Mutating a minibinder against a Hymenobacter MG10 domain protein

The target is a bacterial alpha-2-macroglobulin MG10 domain-containing protein from Hymenobacter.

Target sequence, possibly a single domain: MQLQRQLFRERRTAAGPVLEPLTPAKPLRVGEVLVVRLTLRTDRTLEYVHLKDQRAAGLELISQVSGYRYQGGLGYYESPRDAATNFFMGELPKGTHVFEYRLRAAQSGDFSGGLSQIQCLYASEFTSHSAGQRLQIGSN

Starting binder: SMKEKIIEKLEKILDLLEKKMEELGFPKKFIKLVKRFKKKFVERKNIKALILFIEIMYELVMNKIEEKEEEEEEEEEEEEQ

Computed backbone of the complex, before any changes:
């Protein structure tokens, strides 16, 4: 089971929204929207799967409503909180699954990016996580 | 045995969390899922999975309480206007 986290700036253009990767030369700025993309790959159907995505302290949720969701044919319970968003799945089918959610840059600074961790509650060897990564947020 | 007594206590904690989830209006599909997971971990006598599951369920419950408090604050502001 593999977990990848990618961070993008969302920019509105005349042709619709565009996602730009963040670079040190083009840091996120206060007021901008950040899209978190979590990509899960599994070579077998898993059960009892929990994903927790921790976020940098300078980011805030745009919406804090928890509930049961369906995205890309996958059902899960999403529970956003100030420091992390939890996803809980009864089943994770074999294949590739993409979760995206949005945050807003609320404070300028240099922050630790937090850990993203996925685990199968029955089998701890099916644990994966991203390393914490610094996130810079510039003033606007 | 000690293991069985621990499992019984953990199951009771999950039972309380389930009742609270029902009171807070969690989706029925999710509550059914929680009951299924609890039954499975108890049957397998998996104390580590039960503890982890309790931690996760507790976090979800606390988050839902905070969410409802924010909704009440927003409704009060709209009514005052």

Every structure here, and every gain, loss or tie in binding, is computed rather than measured.

Round 1. Given phenylalanine 37 to tryptophan in the binder's second helix, the model expects diminished binding. Phe37 packs against target Tyr48, Phe88 and Gly90; the indole keeps the two aromatic partners but trades Gly90 for Glu47. Binder Pro27 also leaves target Tyr68, and binder Glu66 loses its salt bridge to target Arg81, so the larger ring may unsettle the wider fit. The starting design remains the baseline.

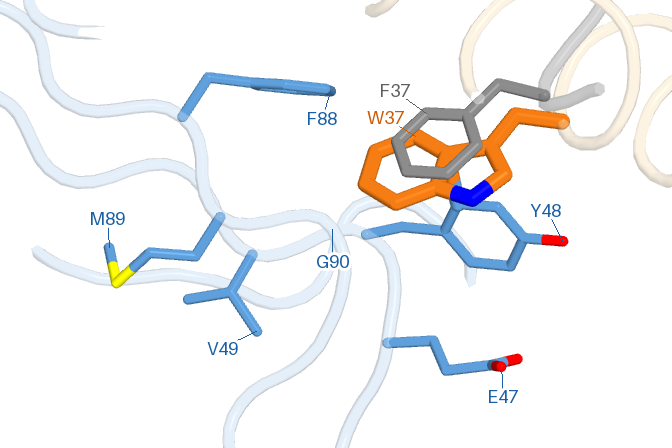
Phenylalanine 37 to tryptophan near target Tyr48, Phe88 and Gly90, with the old side chain gray, the new one orange and target residues blue. Dashes in these pictures mark polar contacts in a single prediction; a bond that most other predictions lack is treated as absent in the text.

Round 2. The mutation is leucine 60 to serine, in the third helix, and predicted binding is weaker than the baseline's. Leu60 rests against target Tyr77, whereas the serine variant cannot be placed with confidence. A small hydroxyl side chain probably offers too little nonpolar surface to this aromatic patch.

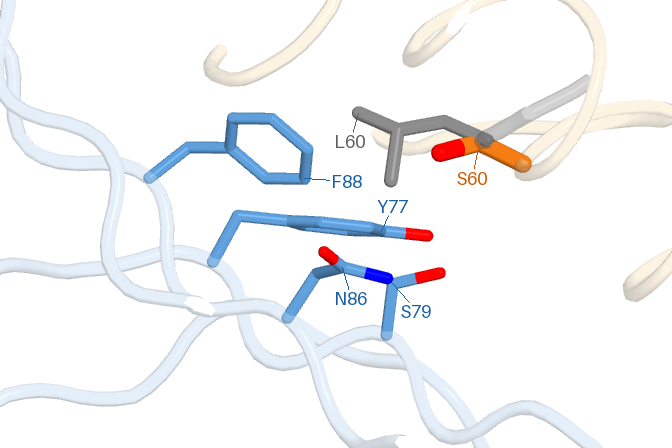
Leucine 60 to serine, with target Tyr77, Asn86 and Phe88.

Round 3. With leucine 60 to methionine and asparagine 63 to glutamate, modelled binding far surpasses the baseline. Met60 packs on target Phe88 where leucine met Tyr77. Asn63 hydrogen-bonded to target Ser79 and lay against Arg81; Glu63 instead forms a salt bridge with target Lys52. Elsewhere, binder Leu33 picks up target Tyr68 and Tyr77 as binder Phe26 and Pro27 lose their packing there, and binder Asn46 gains a hydrogen bond to the backbone of target Tyr122. A flexible hydrophobe and a well-placed charge both make chemical sense, but their shares cannot be separated. The pair becomes the baseline.

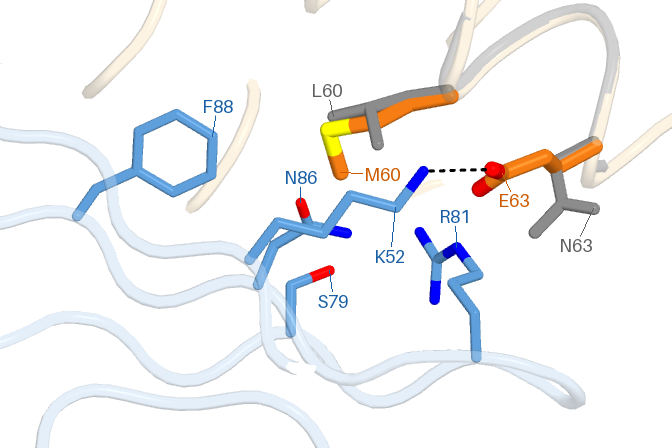
Leucine 60 to methionine and asparagine 63 to glutamate near target Lys52, Arg81 and Phe88, with the old binder laid onto the new pose.

Round 4. For phenylalanine 53 to isoleucine with methionine 57 to tyrosine, the model expects greatly diminished binding. In the baseline these third-helix residues cover target Leu121 and Phe88, respectively. The variant has no reliable pose; losing one ring, or forcing in another where a pliable chain sat, could each spoil the fit.

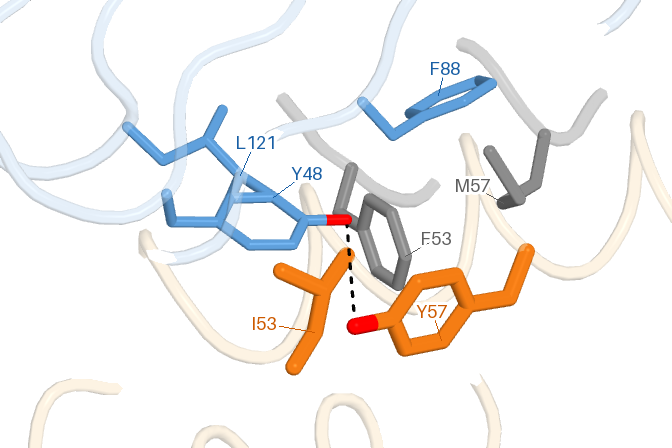
Phenylalanine 53 to isoleucine and methionine 57 to tyrosine, with target Tyr48, Phe88 and Leu121.

Round 5. The mutations are lysine 40 to methionine and alanine 49 to phenylalanine, and the prediction is much weaker binding. Lys40, in the second helix, lies along target Tyr48, while Ala49, in the third, just grazes target Leu121 and Tyr122. The model finds no convincing placement for the variant. A phenyl ring may be too large for the alanine's space, though the lost lysine could matter too.

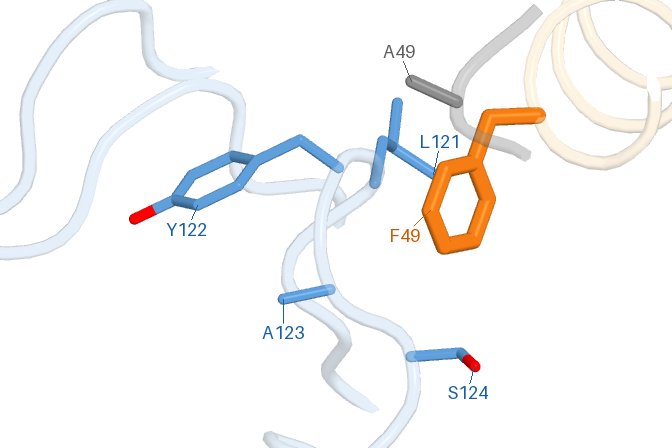
Alanine 49 to phenylalanine beside target Leu121 and Tyr122.

Round 6. The variant with phenylalanine 26 to leucine and phenylalanine 30 to tryptophan trails the baseline badly in predicted binding. Phe26, in a loop, contacts target Arg81, and Phe30, in the second helix, packs against target Tyr77 and Phe88. With the new pose uncertain, crowding of those target rings by the indole is only one possible cause.

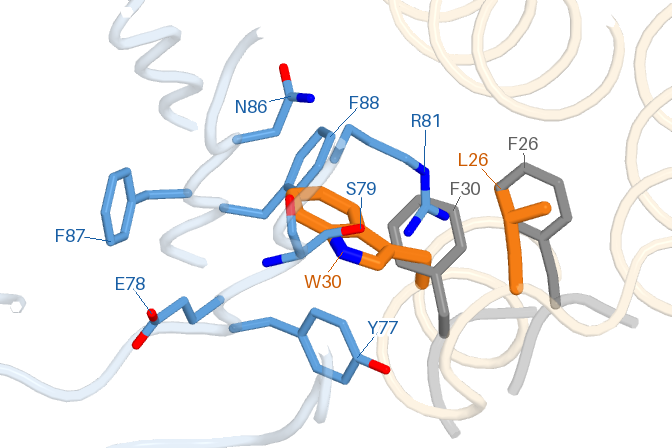
Phenylalanine 26 to leucine and phenylalanine 30 to tryptophan near target Tyr77, Arg81 and Phe88, laid onto the earlier pose.

Round 7. Given isoleucine 56 to glutamine, the model expects a large loss of binding. From the third helix, Ile56 reaches target His50, Phe88 and Leu121, and replacing it is enough to leave the complex without a dependable pose. The likely reason is that a polar amide is costly to bury among these largely nonpolar surfaces.

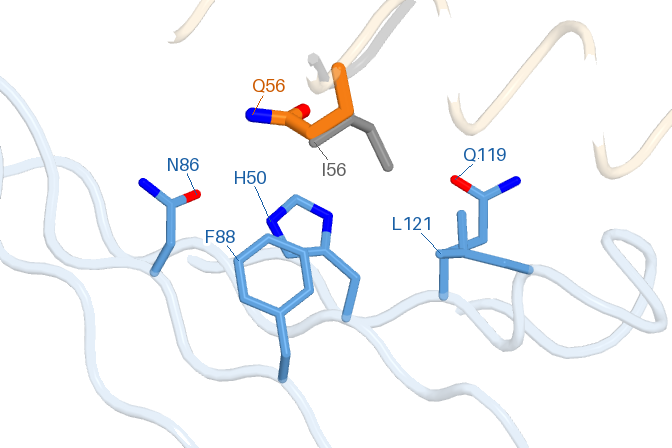
Isoleucine 56 to glutamine among target His50, Phe88 and Leu121.

Round 8. The mutations are phenylalanine 41 to tyrosine and isoleucine 56 to threonine, and computed binding is much weakened. Phe41, in the second helix, touches target Tyr48, Leu121 and Tyr122; tyrosine adds a hydrogen bond to the Tyr48 backbone but gives up Tyr122. Thr56 keeps target His50 and hydrogen-bonds to target Lys52, but loses Phe88 and Leu121. The pose shifts, and binder Phe37 and Phe53 also leave Leu121. The new hydrogen bonds apparently do not repay the lost packing, in line with round 7, though neither mutation is isolated.

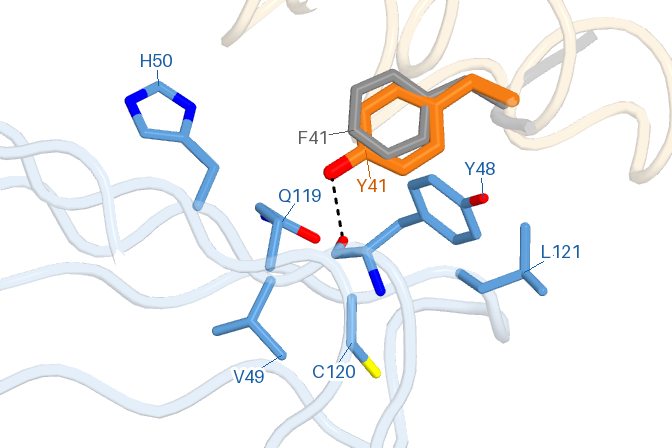
Phenylalanine 41 to tyrosine near target Tyr48 and Leu121, with the old binder laid onto the new pose.

Round 9. With lysine 40 to phenylalanine and phenylalanine 41 to tryptophan, predicted binding falls far behind the baseline. Position 40 moves from target Tyr48 to Tyr122, and Trp41 holds no stable contact where phenylalanine bridged Tyr48, Leu121 and Tyr122. The binder shifts, gaining backbone hydrogen bonds to Tyr48 while its Leu33 loses target Tyr68 and Tyr77. The added bulk seems to displace the helix.

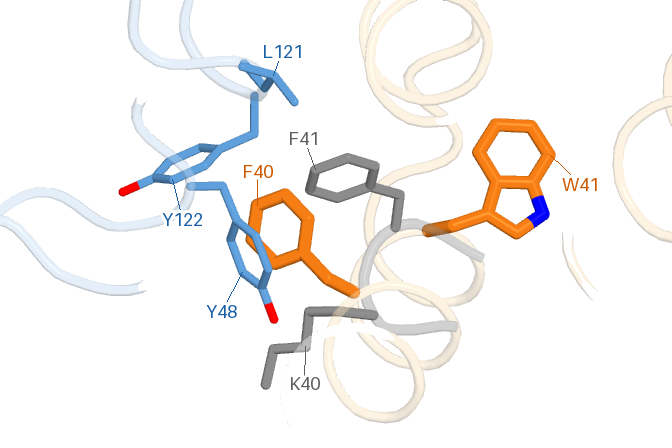
Lysine 40 to phenylalanine and phenylalanine 41 to tryptophan, with target Tyr48, Leu121 and Tyr122.

Round 10. For phenylalanine 37 to asparagine with asparagine 46 to isoleucine, the model expects sharply diminished binding. Phe37 by now packs on target Tyr48, Phe88, Gly90 and Leu121, and Asn46, in the loop between the second and third helices, lies against target Tyr122 and bonds to its backbone. No trustworthy pose emerges. Losing the central ring is plausibly costly, but the loop change may contribute.

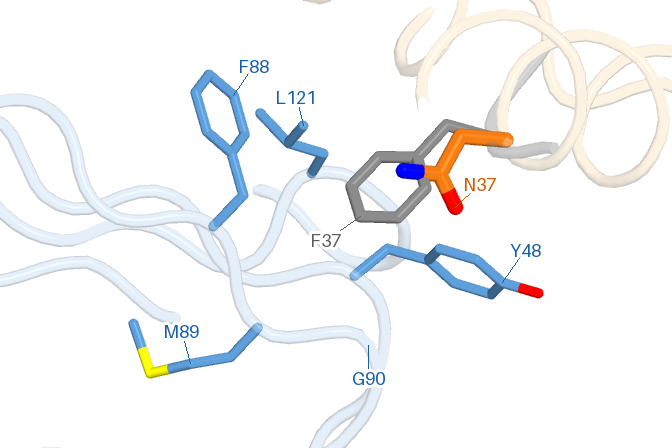
Phenylalanine 37 to asparagine near target Tyr48, Phe88 and Leu121, laid onto the earlier pose.

Round 11. The mutation is asparagine 46 to tyrosine, and predicted binding is far weaker. The asparagine's snug contact and hydrogen bond with target Tyr122 give way to a complex the model cannot settle. Both replacements tried here are larger and more hydrophobic, so the loop may need a compact polar residue, perhaps for its own shape.

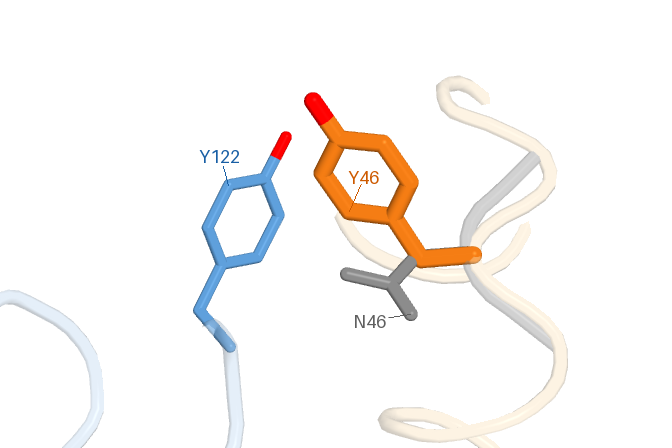
Asparagine 46 to tyrosine beside target Tyr122, laid onto the earlier pose.

Round 12. With phenylalanine 30 to valine and arginine 44 to lysine, modelled binding trails the baseline by a wide margin. Valine is probably too short to span target Tyr77 and Phe88 as Phe30 does, and lysine lacks the flat guanidinium that could help Arg44, in the second helix, lie on target Tyr122. The pose is unresolved, and either change could be responsible.

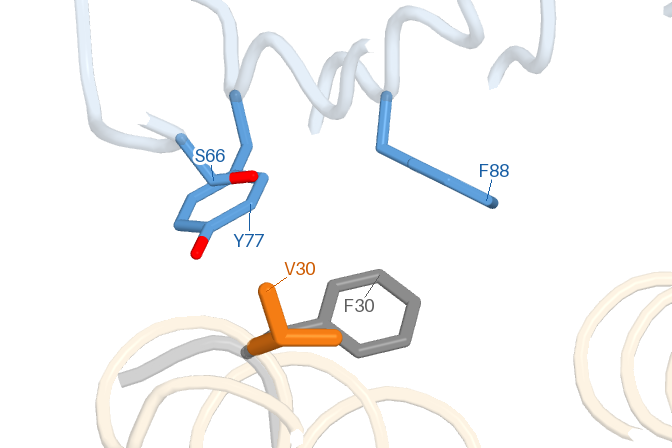
Phenylalanine 30 to valine near target Tyr77 and Phe88, laid onto the earlier pose.

Round 13. Given glutamate 63 to lysine, the model expects diminished binding. The salt bridge to target Lys52 disappears and the new lysine finds no lasting partner. This suggests that an acid suits the spot, although a charge reversal does not tell us how much of round 3's gain came from glutamate.

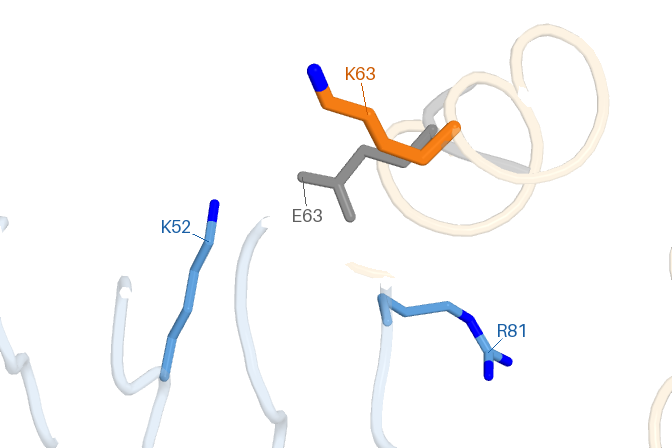
Glutamate 63 to lysine, with target Lys52 and Arg81.

Round 14. The mutation is glutamate 59 to leucine, and predicted binding is essentially unchanged. Glu59, in the third helix, also pairs with target Lys52, while leucine makes no steady contact. This bridge looks dispensable, perhaps because binder Glu63 can still serve that lysine. The baseline keeps its glutamate.

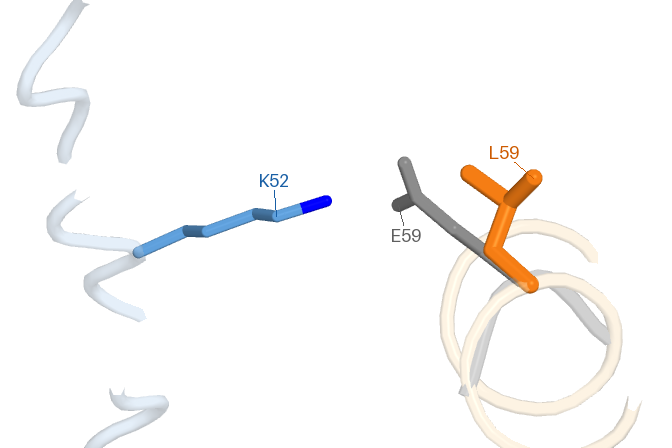
Glutamate 59 to leucine near target Lys52.

Round 15. With phenylalanine 37 to tryptophan, now on the Met60 and Glu63 background, predicted binding surpasses the baseline. The indole retains target Tyr48, Phe88 and Leu121 and exchanges Gly90 for Met89. Binder Ala49 and Leu52 close onto target Leu121, although binder Asn46 loses its hydrogen bond, so that bond alone is unlikely to explain round 11. The mutation that cost predicted binding in round 1 helps here, presumably because the rearranged interface accommodates the larger ring. It joins the baseline.

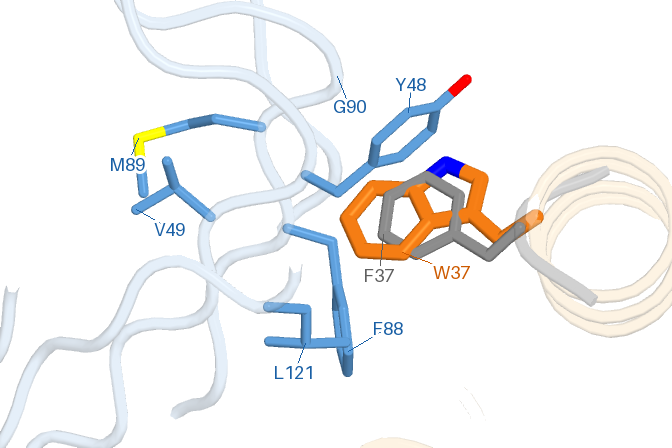
Phenylalanine 37 to tryptophan among target Tyr48, Phe88, Met89 and Leu121.

Round 16. For lysine 45 to glycine, the model expects unaltered binding. Neither residue at this loop position engages the target consistently, which probably explains the indifference. The baseline stands.

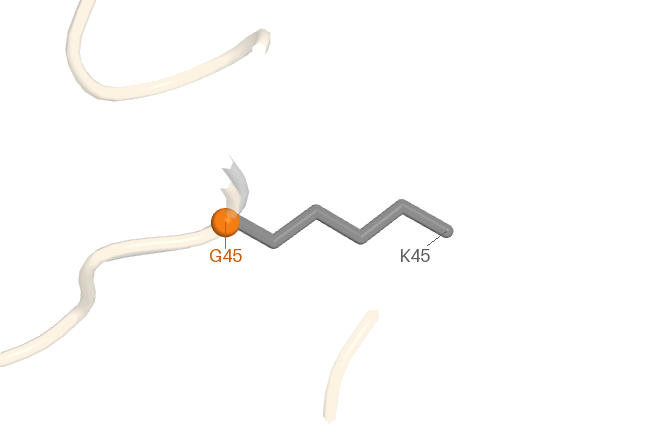
Lysine 45 to glycine, with no target residue close enough to draw.

Round 17. The mutation is glycine 25 to lysine, and computed binding stays about level with the baseline. This loop position has no stable target contact before or after. Binder Lys64 comes near the similarly charged target Arg81 without evident cost, and the mutation is not kept.

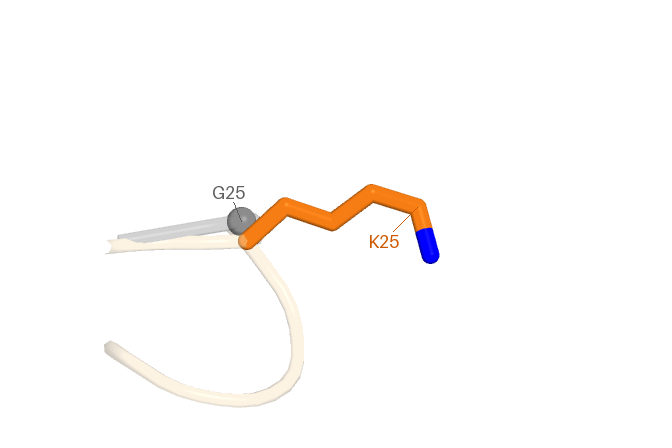
Glycine 25 to lysine, with no target residue in drawing range.

Round 18. With glutamate 8 to lysine and proline 27 to aspartate, predicted binding resembles the baseline's. Position 8, in the first helix, holds no steady contact with either charge. Pro27, in a loop, only brushes target Ser66 and Tyr77, whereas aspartate packs against Tyr77 and hydrogen-bonds to it. Binder Lys64 again approaches target Arg81. Neither mutation is retained.

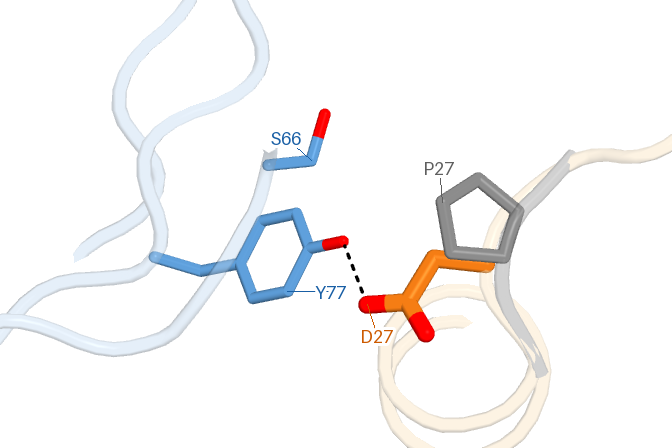
Proline 27 to aspartate, with target Ser66 and Tyr77.

Round 19. Given proline 27 to aspartate alone, the model expects much the same binding. The new contacts with target Tyr77 recur, as does the approach of binder Lys64 to target Arg81, so Lys8 does not seem to have masked a benefit. A hydrogen bond at the rim may simply replace one to water. The baseline is unchanged.

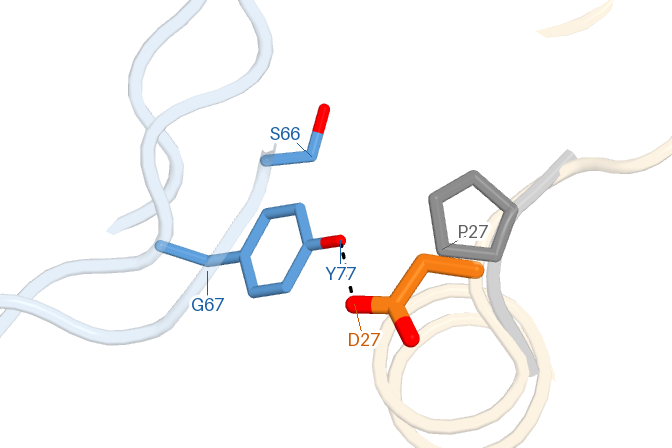
Proline 27 to aspartate near target Ser66, Gly67 and Tyr77.

The best design is that of round 15, combining phenylalanine 37 to tryptophan, leucine 60 to methionine and asparagine 63 to glutamate. Its interface is confidently modelled, and its predicted binding is far better than the starting design's.

Final binder: SMKEKIIEKLEKILDLLEKKMEELGFPKKFIKLVKRWKKKFVERKNIKALILFIEIMYEMVMEKIEEKEEEEEEEEEEEEQ

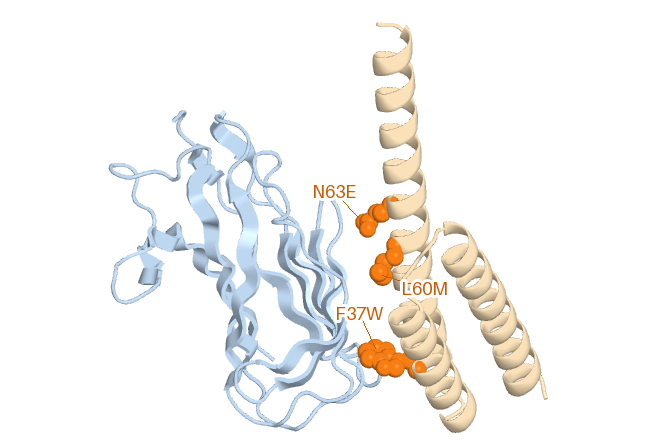
The whole final complex, with the target pale blue, the binder pale orange and side chains that differ from the start as orange spheres.

The predictions favor close nonpolar packing by the binder's second and third helices across target Phe88, Leu121, Tyr48, Tyr77 and Tyr122. On the binder, that means a branched hydrophobe at 56, methionine at 60 and an aromatic at 37, with tryptophan preferred only once Met60 and Glu63 are present. They also favor an acid at 63 facing target Lys52, more clearly than one at 59, and asparagine at 46. Binder Phe30, Lys40, Phe41, Arg44, Ala49, Phe53 and Met57 are best retained, though each was changed only as part of a pair. The predictions disfavor polar residues in the packed center, a positive charge at 63, and extra bulk beside target Leu121 and Tyr122 at binder positions 40, 41, 46 and 49, while the changes tried at 8, 25, 27 and 45 make little difference.